# Design review: a minibinder for 7,8-dihydroneopterin aldolase

The binder covers a mixed surface on 7,8-dihydroneopterin aldolase. Strands present phenylalanines alongside a glutamate and an arginine, a helix adds aliphatic side chains, and loops contribute tyrosine, asparagine and proline. The 77-residue binder meets this surface mainly through its first and third helices. Every structure and binding effect here comes from computation, with no experiment behind it.

Target sequence: MIKVSLHGAEFFARHGYYPEEQILGNRFVVDIDAEFTPDDALHQDQLNNTINYEHLYLIAQQEMQVARQLLETVAQSIMDQLLAQFVYLEKLSVRVKKLNPPLGGVVAASSVTIIYQKPV

Starting binder: SQALIEKGIANLREVVAEFEEELEEIAGNEEYAAQLREIIEQMKEILSQDEEEILALAHQWPAQFNAALQAINRARQ

Predicted complex (target, then binder):
């Protein structure tokens, strides 16, 4: 079992329930953990079917460009893309964190985490 | 609402202040420091306008912000 991770990927994006958020934008942080079982052909030093962190970043970057009202929808869209491209994933965690959310008080961040686990 | 607009603009000003702190951290890497400085100047120019103009120019922020992050990250490598 190998885990490949993207931690602290920062984006400026327009996700938010309120129209003002979608105009002005905000800062977000994406974390992704992807787990799979490596191919026995590692002896041949091939890049095999592994996921590198650059793939995680590019997918997050792509999905963060499309404004959504709910962070759950953003996280799910990243999840869907990863599962579609890497069918061998056994476990996948996607967290989207909004910095300084407009909640009427001082809050450093709010977040949503979605977890996929391949059925037994 | 006006409170949400003010919060959003305040958040943008905070981003610029943080980029200015990062600029000091990467000053030794002249290529990327110059790139970040130019982006900060552009952001400050937009934020010096009145509220209506800031809202009209908001579509530029994702690209500018992400370019600033790239300059910072590359300078640290």
């Amino acid at each position: 079992m190998i885990k490949v991770s993207l931690h602290g990927a920062e984006f400026f994006a327009r996700h938010g329930y309120y129209p003002e958020e979608q105009i002005l934008g905000n800062r977000f942080v994406v974390d992704i953990d992807a787990e799979f079982t490596p191919d026995d052909a590692l002896h041949q030093d091939q890049l095999n079917n592994t996921i590198n962190y650059e793939h995680l970043y590019l997918i997050a970057q792509q999905e963060m460009q499309v404004a959504r009202q709910l962070l759950e929808t953003v996280a799910q869209s990243i999840m869907d893309q990863l599962l579609a491209q890497f069918v061998y994933l056994e476990k996948l965690s996607v967290r989207v964190k909004k910095l300084n959310p407009p909640l009427g008080g001082v809050v450093a961040a709010s977040s949503v985490t979605i977890i996929y686990q391949k059925p037994v | 609402s006006q409170a949400l607009i003010e919060k959003g603009i305040a958040n943008l000003r905070e981003v610029v202040a943080e980029f200015e702190e990062e600029l000091e951290e990467i000053a030794g890497n002249e290529e990327y420091a110059a790139q970040l400085r130019e982006i900060i100047e552009q952001m400050k120019e937009i934020l010096s306008q009145d509220e209506e103009e800031i809202l009209a120019l908001a579509h530029q922020w994702p690209a500018q912000f992400n370019a600033a992050l790239q300059a910072i990250n590359r300078a640290r490598q």

Each design mutates the incumbent, the best binder so far, and is compared with it.

## 1. K7->Q/I9->D/N11->L

Assessed for binding, K7->Q/I9->D/N11->L is predicted to hold the target far less strongly than the starting binder, which stays. Originally, binder K7 rests against target N100 and P102, I9 meets target L24, and N11 hydrogen-bonds to the target's N100 backbone. The variant cannot be placed reliably. A charge beside a leucine and the loss of a polar amide are both plausible causes.

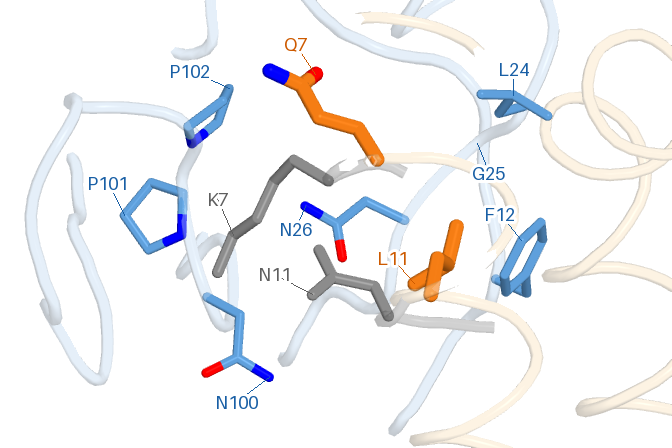
N11->L and K7->Q laid onto the earlier pose, with old side chains gray, new ones orange, and target residues including N26, N100 and P102 blue. In every panel, a dashed line is a polar contact in that particular model; the text goes by what most predictions agree on, which may be fewer bonds.

## 2. F65->Y

F65->Y registers as a predicted improvement and becomes the incumbent. On helix 3, the tyrosine keeps the phenylalanine's packing against target F11, F12 and R27 and adds a hydrogen bond to target E10. Binder E14 also gains a salt bridge to target R27. The hydroxyl appears to reach a polar partner without sacrificing the ring's fit.

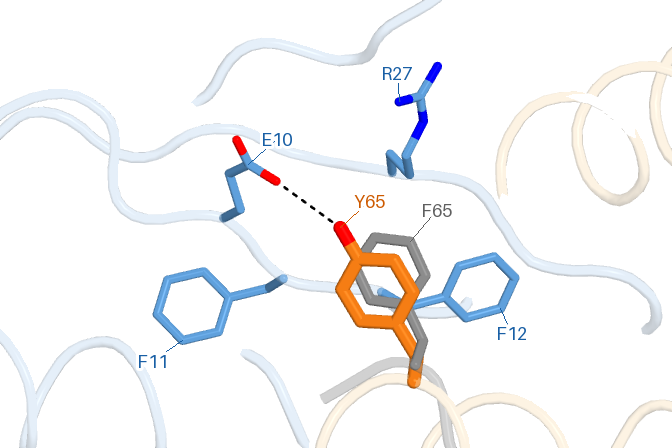
F65->Y with target E10, F11, F12 and R27.

## 3. L4->P/L12->Q/I54->V

When L4->P/L12->Q/I54->V is modeled, the complex is destabilized, so the incumbent stands. Binder position 4 keeps target Y18 and P102 but loses E20. Position 12 still meets target F12, and position 54 still only grazes target L24, while neighbouring contacts rearrange. Proline may disturb helix 1, and glutamine may suit an aromatic neighbour poorly, but neither is tested alone.

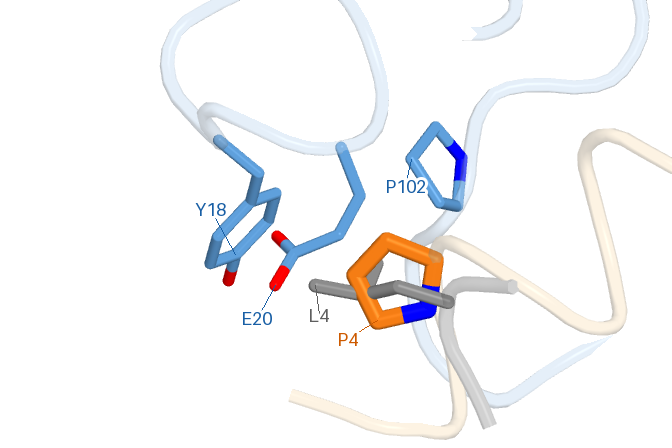
L4->P with target Y18, E20 and P102.

## 4. I5->L/H59->S

According to the prediction, I5->L/H59->S binds worse than the incumbent, and it is dropped. Before and after, binder position 5 lies against target E20 and position 59 skims target R14. The contacts do not explain the loss.

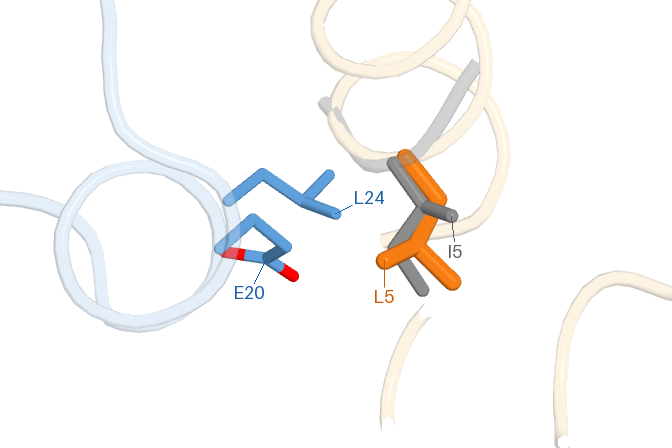
I5->L with target E20 and L24.

## 5. V15->Y

Introduced into this binder, V15->Y is a setback for predicted binding and is not kept. The valine touches target R27, and the tyrosine reaches F12 as well. Helix 3 gains contacts, but binder K7 leaves target N100 and P102, and binder N11 loses its bond to the N100 backbone. The larger ring may lever helix 1 away from that target loop.

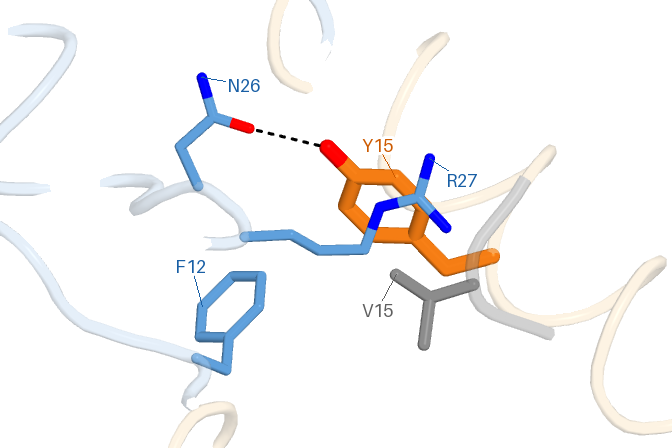
V15->Y with target F12, N26 and R27.

## 6. I9->L/Y65->R

Against the target, I9->L/Y65->R is computed to perform far worse than the incumbent, which remains. No dependable pose emerges to show what becomes of binder I9's contact with target L24, or of Y65's with target E10, F11, F12 and R27. Arginine removes the ring and brings positive charge near target R27, a likely liability, though I9->L may contribute.

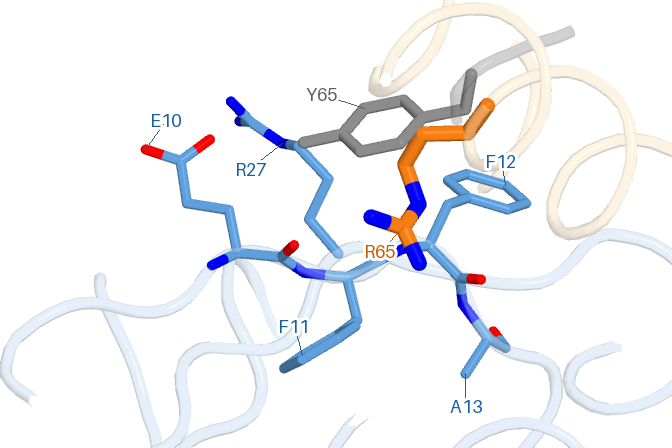
Y65->R laid onto the earlier pose, with target E10, F11, F12 and R27.

## 7. W61->F

The W61->F variant is predicted to bind far less strongly than the incumbent and is discarded. Binder W61, on helix 3, sits against target F12; with phenylalanine there, the binder's placement becomes uncertain. Aromatic character alone seems insufficient at this position.

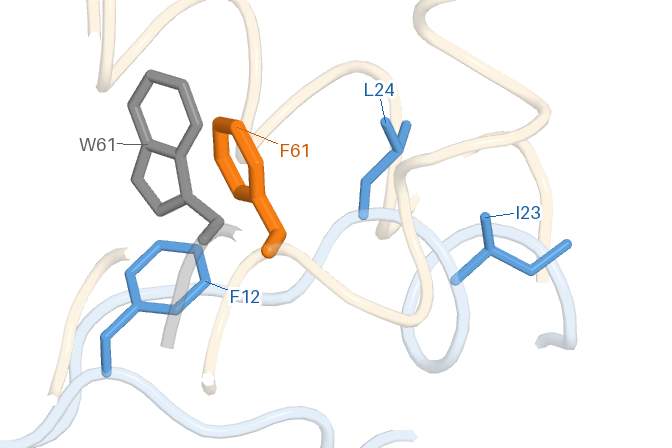
W61->F laid onto the earlier pose, with target F12, I23 and L24.

## 8. L12->I/W61->M

L12->I/W61->M comes out as a computed improvement, and both mutations carry forward. The two binder positions contact target F12 from different helices, as before, and binder N11 gains a hydrogen bond to target N26. Flexible methionine and branched isoleucine may fit together better around the target's ring. Since phenylalanine at 61 fared badly, simply shrinking the tryptophan is an unlikely explanation, and neither mutation can be credited alone.

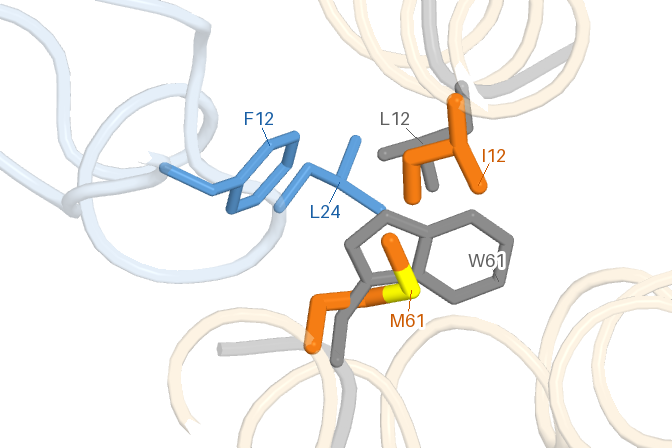
L12->I and W61->M with target F12 and L24.

## 9. N66->Q/L69->Y

Modeling N66->Q/L69->Y gives a greatly destabilized complex, leaving the incumbent in place. Beforehand, binder N66 brushes target Y57 and Q61, and binder L69 leans on target E10. Both replacements are larger and might crowd this end of helix 3, but there is no trustworthy pose to confirm it.

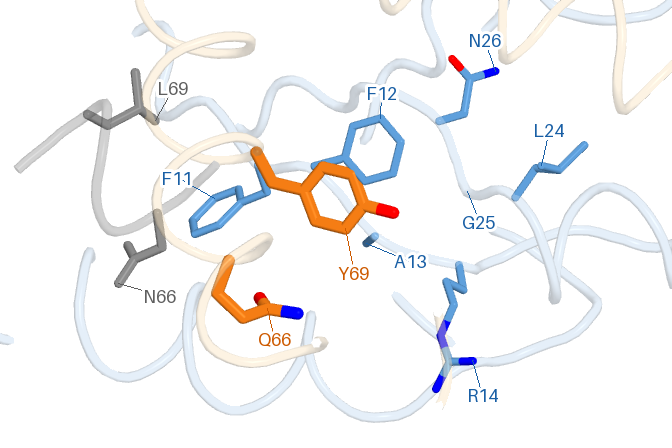
L69->Y and N66->Q laid onto the earlier pose, with target residues including F11, F12 and R14.

## 10. G8->M

The prediction has G8->M binding worse than the incumbent, so glycine stays. Binder G8 hardly reaches target L24, whereas methionine contacts target E21, L24, G25 and P102. Along helix 1, however, K7 loses target N100, N11 its bond to target N26, and E14 its salt bridge to target R27. Glycine probably permits a close approach worth more than the added packing.

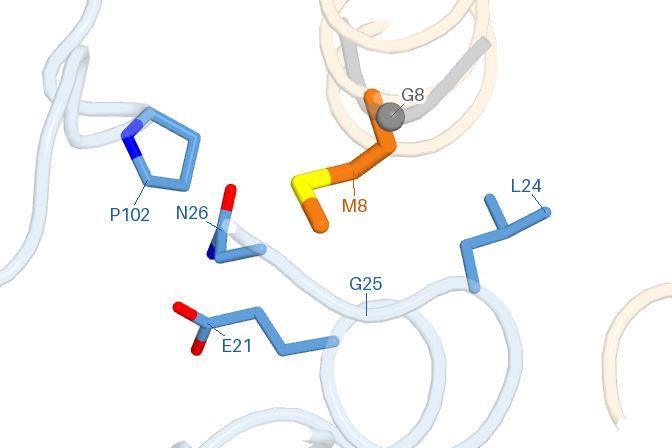
G8->M with target E21, L24, G25, N26 and P102.

## 11. E18->K/Y65->Q

In this binder, E18->K/Y65->Q is a major setback for predicted binding and is set aside. Binder E18 forms a salt bridge with target R27, which lysine would be expected to repel. Glutamine also removes the ring that covers target F11, F12 and R27. The variant has no reliable bound arrangement, and either mutation could be responsible.

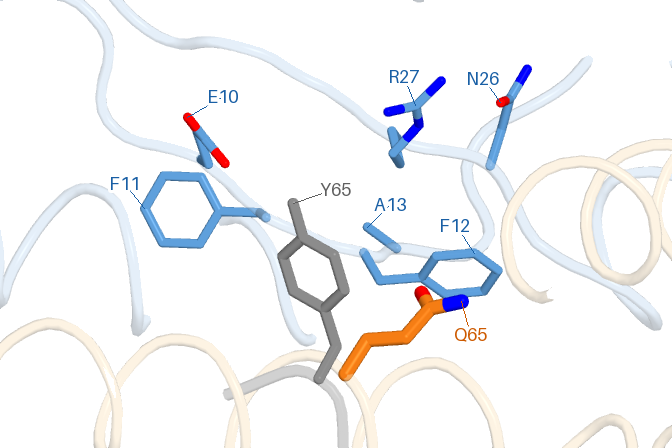
Y65->Q laid onto the earlier pose, with target E10, F11, F12 and R27.

## 12. P62->Y

P62->Y performs far worse than the incumbent in the calculation and is not adopted. Binder P62 rests on target F12, and tyrosine extends to target R14 too. Meanwhile binder I12 loses target F12, and binder N11 and E14 lose their polar links to target N26 and R27. Bulk on helix 3 seems to unseat helix 1.

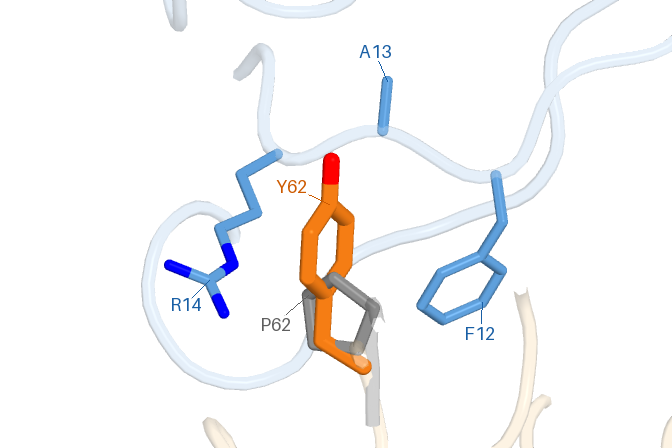
P62->Y with target F12, A13 and R14, the old binder laid onto the new pose.

## 13. L4->H/V15->L/Y65->A

Assessed against the target, L4->H/V15->L/Y65->A is expected to bind less strongly, and the incumbent holds. Binder position 4 loses target P102, while position 15 keeps target F12 and R27. Alanine at 65 retains only target F12, giving up E10, F11 and R27. The bonds from binder N11 to target N26 and from binder E14 to target R27 also go. Reduced packing at positions 4 and 65 plausibly contributes.

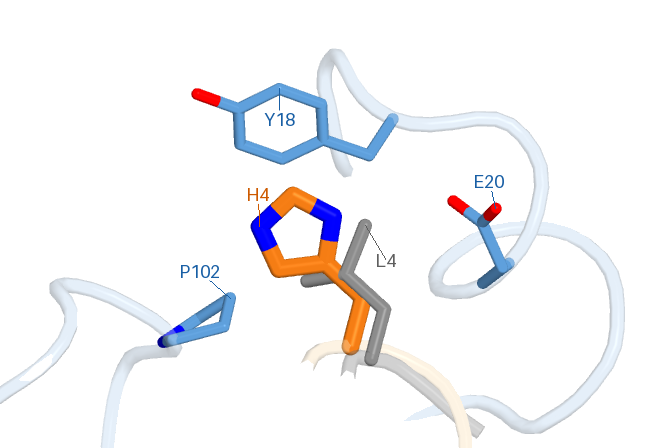
L4->H with target Y18, E20 and P102.

## 14. K7->H/E22->D/A56->K

K7->H/E22->D/A56->K marks a predicted improvement and becomes the incumbent. Histidine preserves the lysine's packing against target N100 and P102 and adds a hydrogen bond to the N100 backbone. Binder N11 gains a bond to target N100, while binder E14 loses its own and settles against target R27. Binder positions 22 and 56 make no lasting target contact in either form. H7 is therefore the likeliest contributor, though it is not isolated.

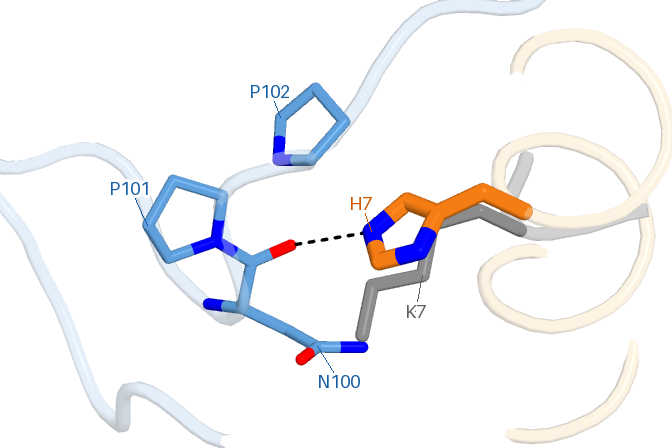
K7->H with target N100, P101 and P102.

## 15. I9->Y/L69->P

When I9->Y/L69->P is modeled, the complex is strongly destabilized, and neither mutation is retained. Binder position 9 still touches target L24, but position 69 leaves target E10 and the binder adopts a different pose. Proline may distort helix 3; the tyrosine's share is unknown.

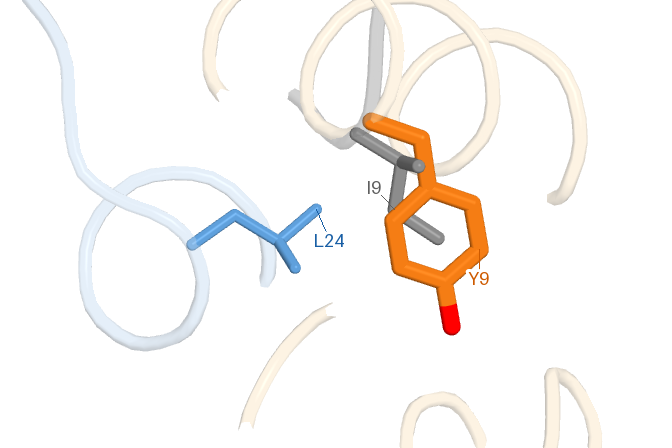
I9->Y with target L24.

## 16. I12->H/E14->D

By prediction, I12->H/E14->D binds far worse, and the incumbent is unchanged. Binder I12 now only brushes target F12 and L24; histidine engages both and hydrogen-bonds to the L24 backbone. Binder D14, however, loses the glutamate's packing and salt bridge with target R27. Other contacts shift, with binder I9 leaving target L24 and binder V15 leaving target F12. Aspartate may be too short, and histidine may displace its neighbours.

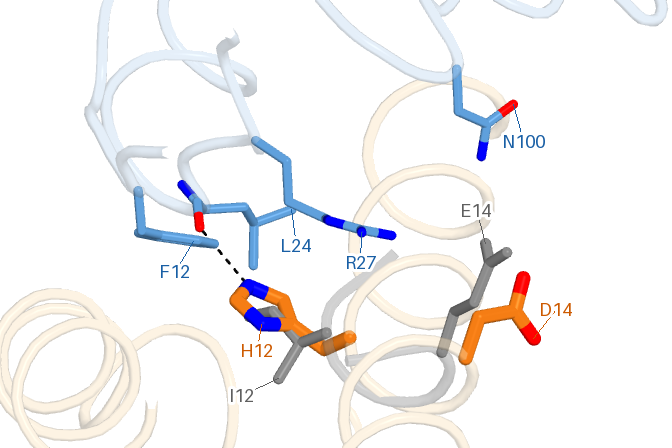
I12->H and E14->D with target F12, L24, R27 and N100.

## What this target wants

Design 14 is the best overall, with a confidently modeled interface and far better predicted binding than the start. It carries K7->H/L12->I/E22->D/A56->K/W61->M/F65->Y.

Final binder: SQALIEHGIANIREVVAEFEEDLEEIAGNEEYAAQLREIIEQMKEILSQDEEEILKLAHQMPAQYNAALQAINRARQ

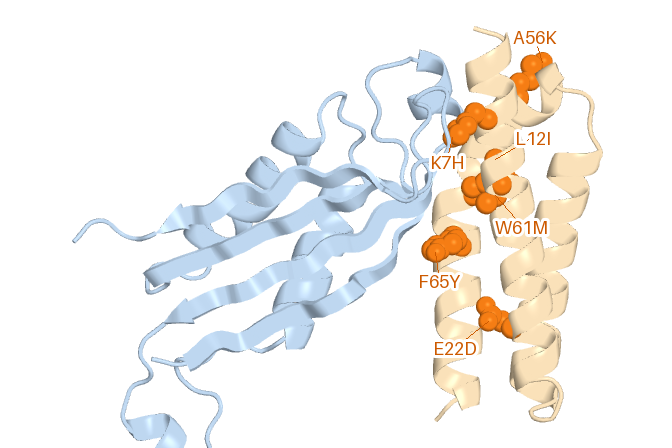
The final complex, with the target pale blue, the binder pale orange, and side chains that differ from the start as orange spheres.

The predictions favor a hydrophobic cluster around target F12, built from binder V15, M61, P62 and Y65, with I12 at its edge. Tyrosine at 65 is the only gain isolated to one mutation, combining ring packing with a hydrogen bond to target E10. I12 and M61 are supported as a pair. Further aliphatic side chains extend the interface: binder L4 on target Y18, E20 and P102, I9 and L55 on target L24, and L69 on target E10.

Along helix 1, the predictions favor hydrogen-bonding side chains at 7 and 11, facing target N100 and N26, and glutamates at 14 and 18 to reach target R27. These preferences rest on combined mutations.

They disfavor bulky replacements at binder positions 8, 15 and 62, each of which adds local contacts while breaking polar ones elsewhere, and phenylalanine in place of W61. With less certainty, they also argue against new helical prolines, removing the ring at 65, and positive charge facing target R27.